Designing a helical minibinder for ribonuclease VapC

The site on ribonuclease VapC poses a problem of mixed chemistry: valine, leucine and proline side chains lie among positively charged arginines and lysines. A binder has to fit against both kinds of surface, although one is readily buried and the other is costly to take out of water.

Target sequence: MFIIETDVIYAVMKREDPLKSRARLILRKARKLYCSSATLVEVLSVLKALGEFESIAPKIGVLGNLPNIGFLPVTPEIADKAARIHLKKQLTFFDSFYAATALALDATLVSSDTAFEGVPGLKYMPISEYVSEVLGESIT

Starting binder, 70 residues: MTEEEEKEIKEKLQEVLDAIDELAKSGNMTEEEVRKLKIDFAMKLLDMEDAKIIIKYMSEYLAAANKILQ

Predicted structure:
Amino acid sequence: MFIIETDVIYAVMKREDPLKSRARLILRKARKLYCSSATLVEVLSVLKALGEFESIAPKIGVLGNLPNIGFLPVTPEIADKAARIHLKKQLTFFDSFYAATALALDATLVSSDTAFEGVPGLKYMPISEYVSEVLGESIT
Amino acid sequence: MTEEEEKEIKEKLQEVLDAIDELAKSGNMTEEEVRKLKIDFAMKLLDMEDAKIIIKYMSEYLAAANKILQ
């Protein structure tokens, strides 16, 4: 079970992003991925702050109709885990939710952010490793 | 996005809608082929920059997809 987070989702929604080609490849080729619903909140918050909300917000519905992504709820149990991770200063606010979700499900978190390596018990995989080892695609 | 890039994406979106309509007539498409069409359509919409166009094509997609889900 693989969880993607904001870096992948944001990259496919923006016109330009350093991860865009890898994020597109992941969404095209992955058989099944999961994503926290907290990622959608973070992305919309960032787009609102940048003044891009109105033009990009309709893309949320497009993401929700992808047949290969399951969106996971933020339960009170997951939120409690996230709060504890954040209080220990292991991760930023939103990243704590992604780690808590992955820990609760014994899932592998796929991300470009190496801060996840330091979280005890968390299965972490860099995006480049996911592309090469799970998808069997060339890294450029 | 240039106007030419936008027109190209719209043409490709229409090609996918037309493929969905042909599937509804024949019923001769595998579950994997349907899945690929859905992914293709979504990826092209994610490239659009006009909210009204995204909403329009998403609405048309859902209408066409309902004809297949029998």

Every structure and binding outcome here is computed, and none is measured. Each variant is made from the running best, initially the starting binder, and compared with it. Target residues are always identified as such, and all others belong to the binder.

The first variant combines D40→N and E49→V. D40, in helix 2, only grazes target R28, while E49, in the following loop, packs against target R15 and forms a salt bridge with it. Is binding increased, decreased or unchanged?

Prediction: Decreased. No reliable binding pose emerges. Both substitutions remove negative charge near target arginines, a plausible cost, though their effects cannot be separated.

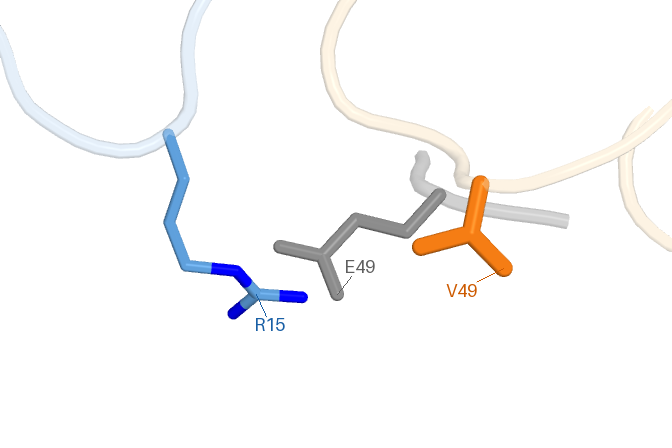
E49→V beside target R15, with the old side chain gray, the new one orange and the target blue. The close-ups each come from a single predicted structure, whose polar contacts are dashed; the description keeps to bonds found in a majority of the models.

In helix 2, L46 rests against target V12, K59, V62 and L63 and makes a backbone hydrogen bond to that lysine. D47 forms a salt bridge with target R24. Are L46→A and D47→Y together likely to strengthen binding?

Prediction: No, they probably weaken it greatly. The binder's placement becomes uncertain. Alanine presumably leaves the hydrophobic patch underfilled, while tyrosine cannot replace the charge of aspartate.

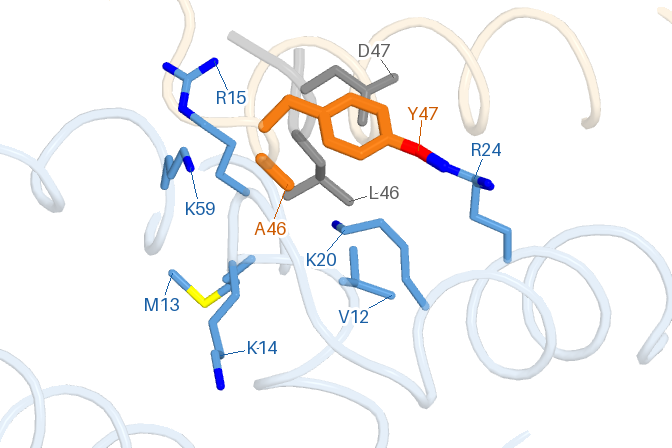
L46→A and D47→Y, with target residues including V12, K20, R24 and K59.

Another variant carries E32→Q, D47→A and I54→P. The two helix 2 acids pair with target R31 and R24 respectively, and I54, in helix 3, touches target P58 and K59. Is this variant worse at binding than the running best?

Prediction: Yes, far worse. It has no dependable pose. Two salt bridges lose their acids and proline may distort helix 3, any of which could contribute.

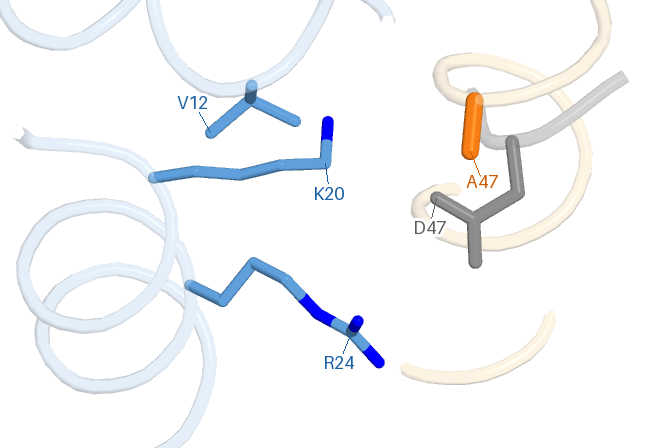
D47→A near target V12, K20 and R24.

I39, midway along helix 2, lies against target R28, P67 and N68, and D47 pairs with target R24. Does combining I39→Y with D47→R improve, impair or maintain binding?

Prediction: Likely impairs it severely. No clear complex is modelled. Tyrosine may be too bulky for the space isoleucine fills, and arginine would put a positive charge opposite target R24.

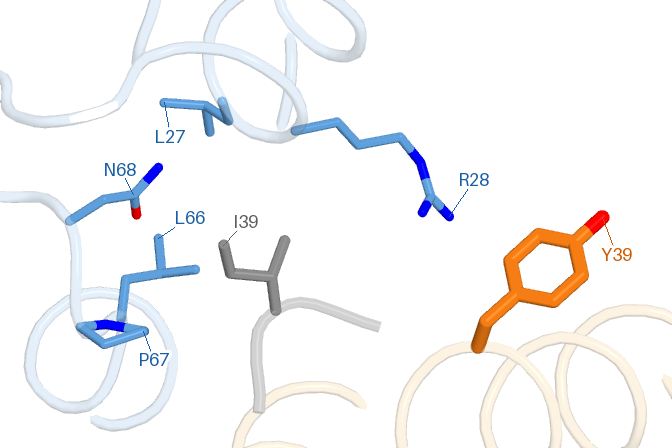
I39→Y overlaid on the earlier pose, among target L27, R28, L66, P67 and N68.

M43, in helix 2, lies along target R24, L27 and R28, while I54 meets target P58 and K59. Does a variant with M43→E and I54→L retain, exceed or fall short of the binding of the running best?

Prediction: Falls short of it. Its position on the target is unresolved. Glutamate might seem suited to two arginines, but their hydrocarbon stems and the adjacent leucine may prefer methionine. The changed branching at position 54 could also matter.

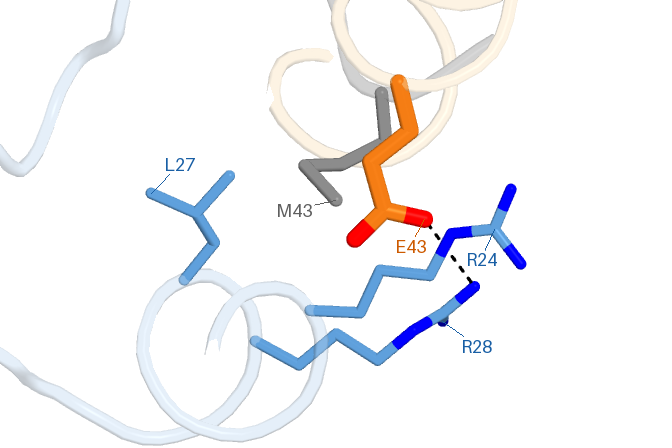
M43→E beside target R24, L27 and R28.

The loop residue E49 pairs with target R15, and L62, in helix 3, just brushes target N65. With E49→Q and L62→T, does binding increase, decrease or stay unchanged?

Prediction: It decreases. There is no trustworthy pose to inspect. Glutamine keeps roughly the shape of glutamate, which suggests that charge matters here, but threonine is also less suited to a helix than leucine.

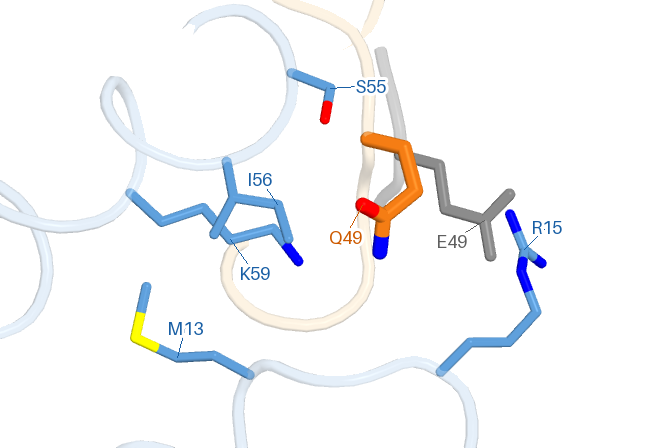
E49→Q with target M13, R15, S55, I56 and K59.

D47 and E49, around the end of helix 2, form salt bridges with target R24 and R15 respectively. Are D47→S and E49→D likely to strengthen binding?

Prediction: No, they probably weaken it. The binder takes up no well-defined position. Since position 49 keeps its charge, losing the acid at 47 is the likelier cause, although neither substitution is tested alone.

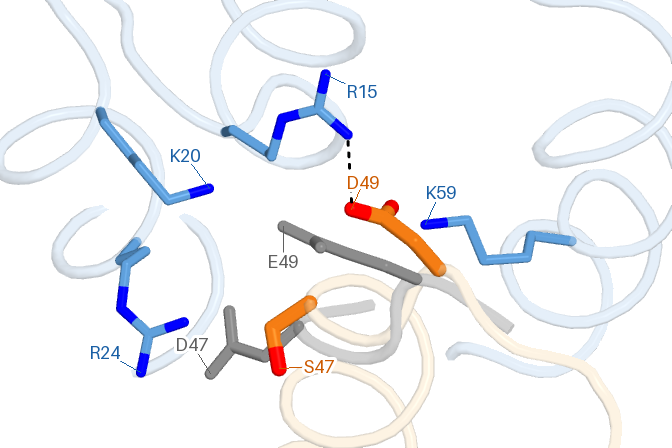
D47→S and E49→D near target R15, K20, R24 and K59.

M43→R, L46→Q and M58→K come together. M43 touches target R24, L27 and R28, L46 covers the patch around target V12 and L63, and M58, in helix 3, meets target V62 and N65. Does this variant bind worse than the running best?

Prediction: Yes, much worse. No credible pose is found. Polar groups replace three nonpolar contacts, and the added positive charges are probably unwelcome at these spots on a basic surface.

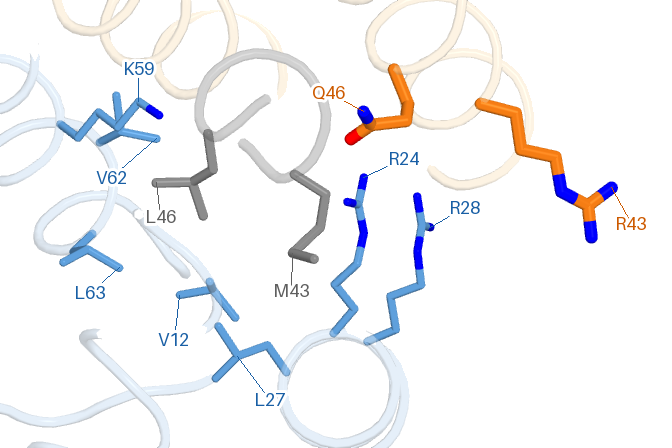
L46→Q and M43→R overlaid on the earlier pose, with target residues including V12, R24, R28 and V62.

L13, in helix 1, has no consistent contact with the target, and D40 only grazes target R28. Do L13→R and D40→E improve, impair or maintain binding?

Prediction: They likely improve it greatly, and both are carried forward. R13 packs against target V62 and hydrogen-bonds to target N65, while E40 forms a salt bridge with target R28. L46 loses its packing against target K59. The longer side chains appear to reach partners the old ones could not, but the credit belongs to the pair.

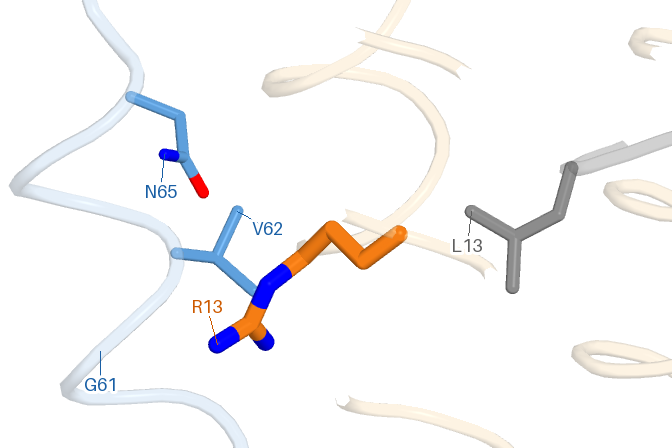
L13→R beside target G61, V62 and N65, with the old binder overlaid on the new pose.

Early in helix 2, E32 pairs with target R31, and R35 hydrogen-bonds to that residue's backbone despite their like charges. R35 and K38 both lean on target P67. With E32→L, R35→K and K38→R, does binding match, exceed or fall short of the running best?

Prediction: Falls far short of it. The pose becomes unreliable. Loss of the salt bridge is a plausible cause, and exchanging lysine and arginine alters reach and hydrogen bonding even though it preserves charge.

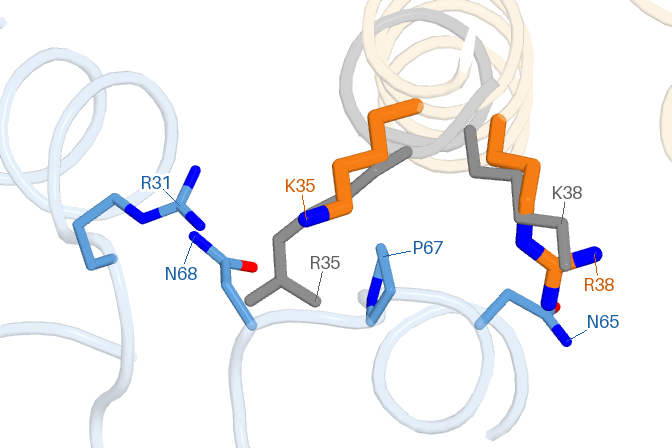
R35→K and K38→R overlaid on the earlier pose, near target R31, N65, P67 and N68.

Q14, in helix 1, makes no lasting target contact, and A42, in helix 2, touches target L66. E49 now only skims target R15 and K59. Do Q14→M, A42→L and E49→D leave binding increased, decreased or unchanged?

Prediction: Increased, and all three join the running best. L42 spans target V62, N65 and L66, and M14 brushes target N65. D49 forms a salt bridge with target K59, against which L46 packs again. Fuller hydrophobic coverage and a better placed acid could each contribute.

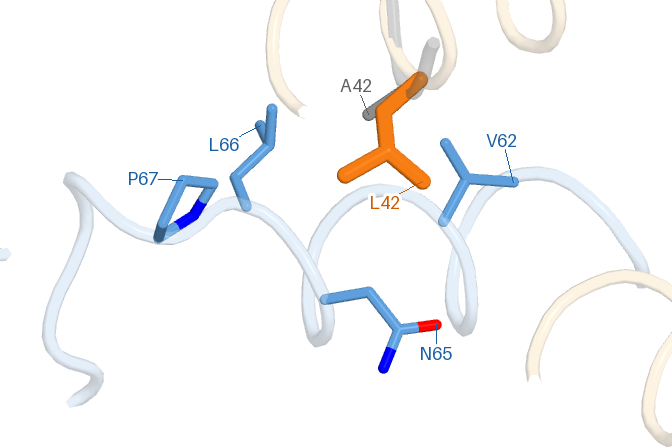
A42→L among target V62, N65, L66 and P67.

Neither K7, in helix 1, nor K44, in helix 2, keeps steady contact with the target. Are K7→R and K44→P likely to strengthen binding?

Prediction: Yes, likely, and both are kept. R7 makes no regular contact, and P44 only just reaches target R28. Packing is lost between E40 and target R28, M43 and target V12, and L46 and target K59. These contacts do not explain the gain.

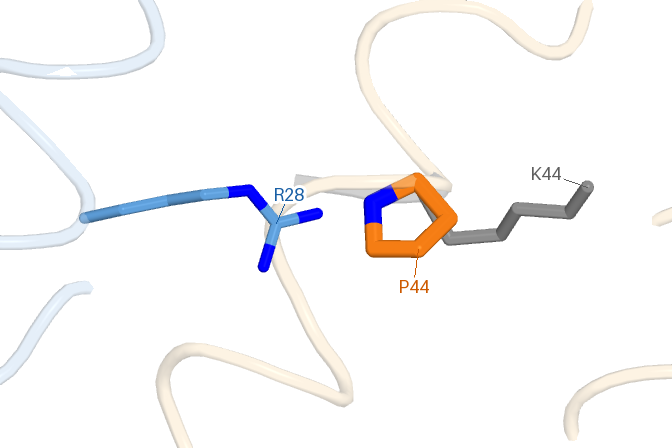
K44→P beside target R28.

R35 packs against target R31 and P67 and hydrogen-bonds to the former's backbone. E8, in helix 1, has no steady target partner, nor by now does M58. Is a variant with E8→I, R35→M and M58→L worse at binding than the running best?

Prediction: No, they are comparable, and the running best stays. M35 keeps only the contact with target P67, while I8 and L58 gain none. The hydrogen bond from R35 seems dispensable in this setting.

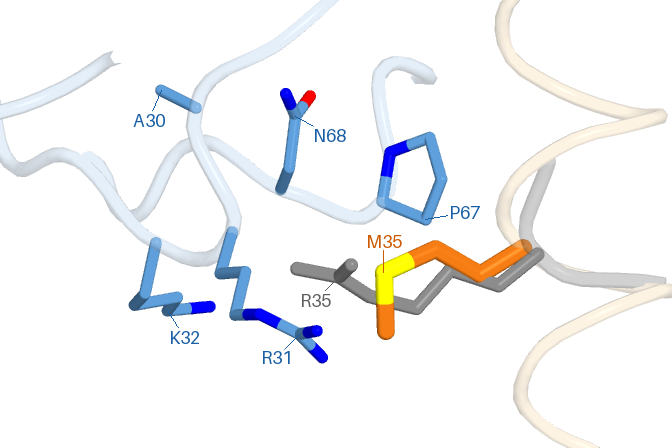
R35→M with target A30, R31, K32, P67 and N68.

M1, at the binder's N terminus, has no stable target contact, while R35 meets target R31 and P67. Does pairing M1→P with R35→M improve, impair or maintain binding?

Prediction: Likely impairs it sharply. No dependable pose remains. Because R35→M is tolerated in the previous variant, M1→P or the combination may be responsible, but the contacts offer no explanation.

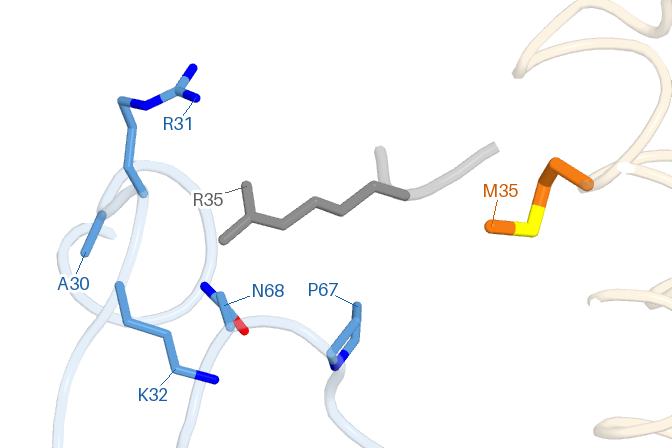
R35→M overlaid on the earlier pose, with target residues including R31 and P67.

A51, in helix 3, touches target S55 and P58 in the starting binder but has no steady partner now. R35 still sits against target R31 and P67. Does a variant with R35→M and A51→P retain, exceed or fall short of the binding of the running best?

Prediction: Retains it, and neither substitution is adopted. M35 again rests on target P67, and P51 makes no consistent contact. Methionine may stand in for the nonpolar stem of arginine.

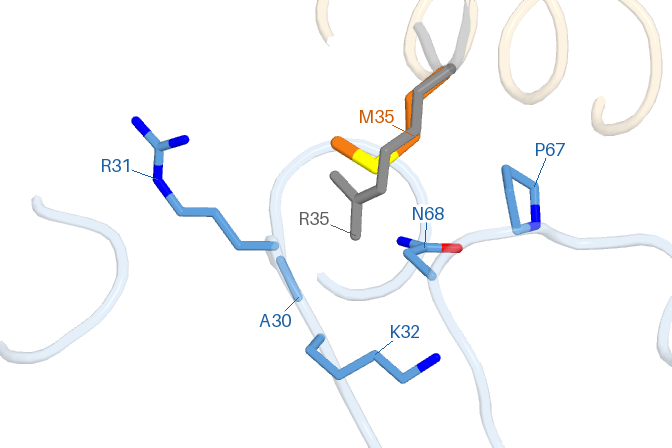
R35→M near target A30, R31, K32, P67 and N68.

R35→L and L46→V affect opposite ends of helix 2. R35 contacts target R31 and P67, while L46 packs against target V12, V62 and L63 and makes a backbone hydrogen bond to target K59. Is binding increased, decreased or unchanged?

Prediction: Greatly decreased. The binder cannot be placed reliably. Valine is shorter than leucine and less favorable in a helix, so it may fit the patch poorly, though L35 could share the blame.

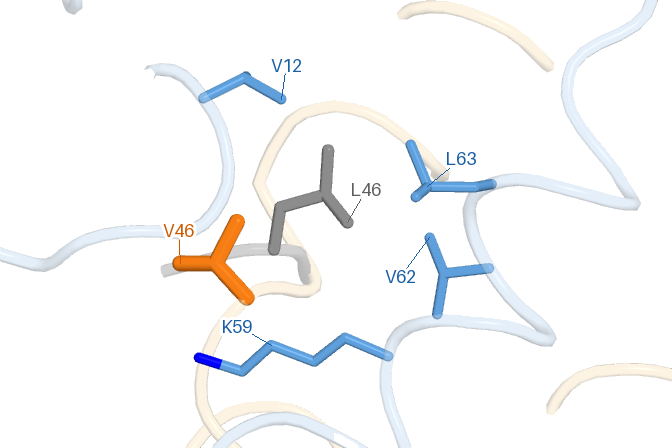
L46→V overlaid on the earlier pose, among target V12, K59, V62 and L63.

The best design overall carries K7→R, L13→R, Q14→M, D40→E, A42→L, K44→P and E49→D. It has a well-defined modelled interface and is predicted to bind far better than the starting binder.

Final sequence: MTEEEEREIKEKRMEVLDAIDELAKSGNMTEEEVRKLKIEFLMPLLDMDDAKIIIKYMSEYLAAANKILQ

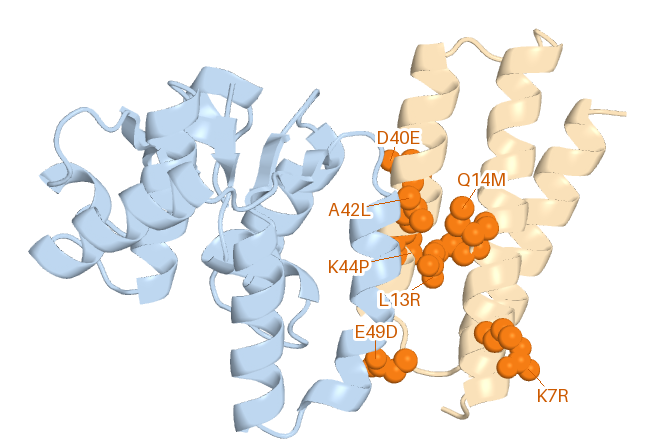
The whole final complex, with the target pale blue, the binder pale orange and side chains that differ from the start as orange spheres.

What does this target want from a binder? The predictions favor a nonpolar face on helix 2, with I39 and M43 around target R28, and leucines at 42, 45 and 46 around target V62. Acids flank that face: E32 pairs with target R31, D47 with target K20 and R24, and D49 with target R15 and K59. From helix 1, R13 adds packing and a hydrogen bond to target N65. The long side chains of R35 and K38 cover target P67, with methionine sometimes tolerated at 35. The salt bridge from E40 is not among the final contacts.

The predictions disfavor variants that remove the flanking acids, shrink L46, put a bulky ring at 39, or make 43 or 46 polar. Every variant that replaces L46 or D47 fares worse, though always alongside other substitutions, so each of these preferences remains an inference.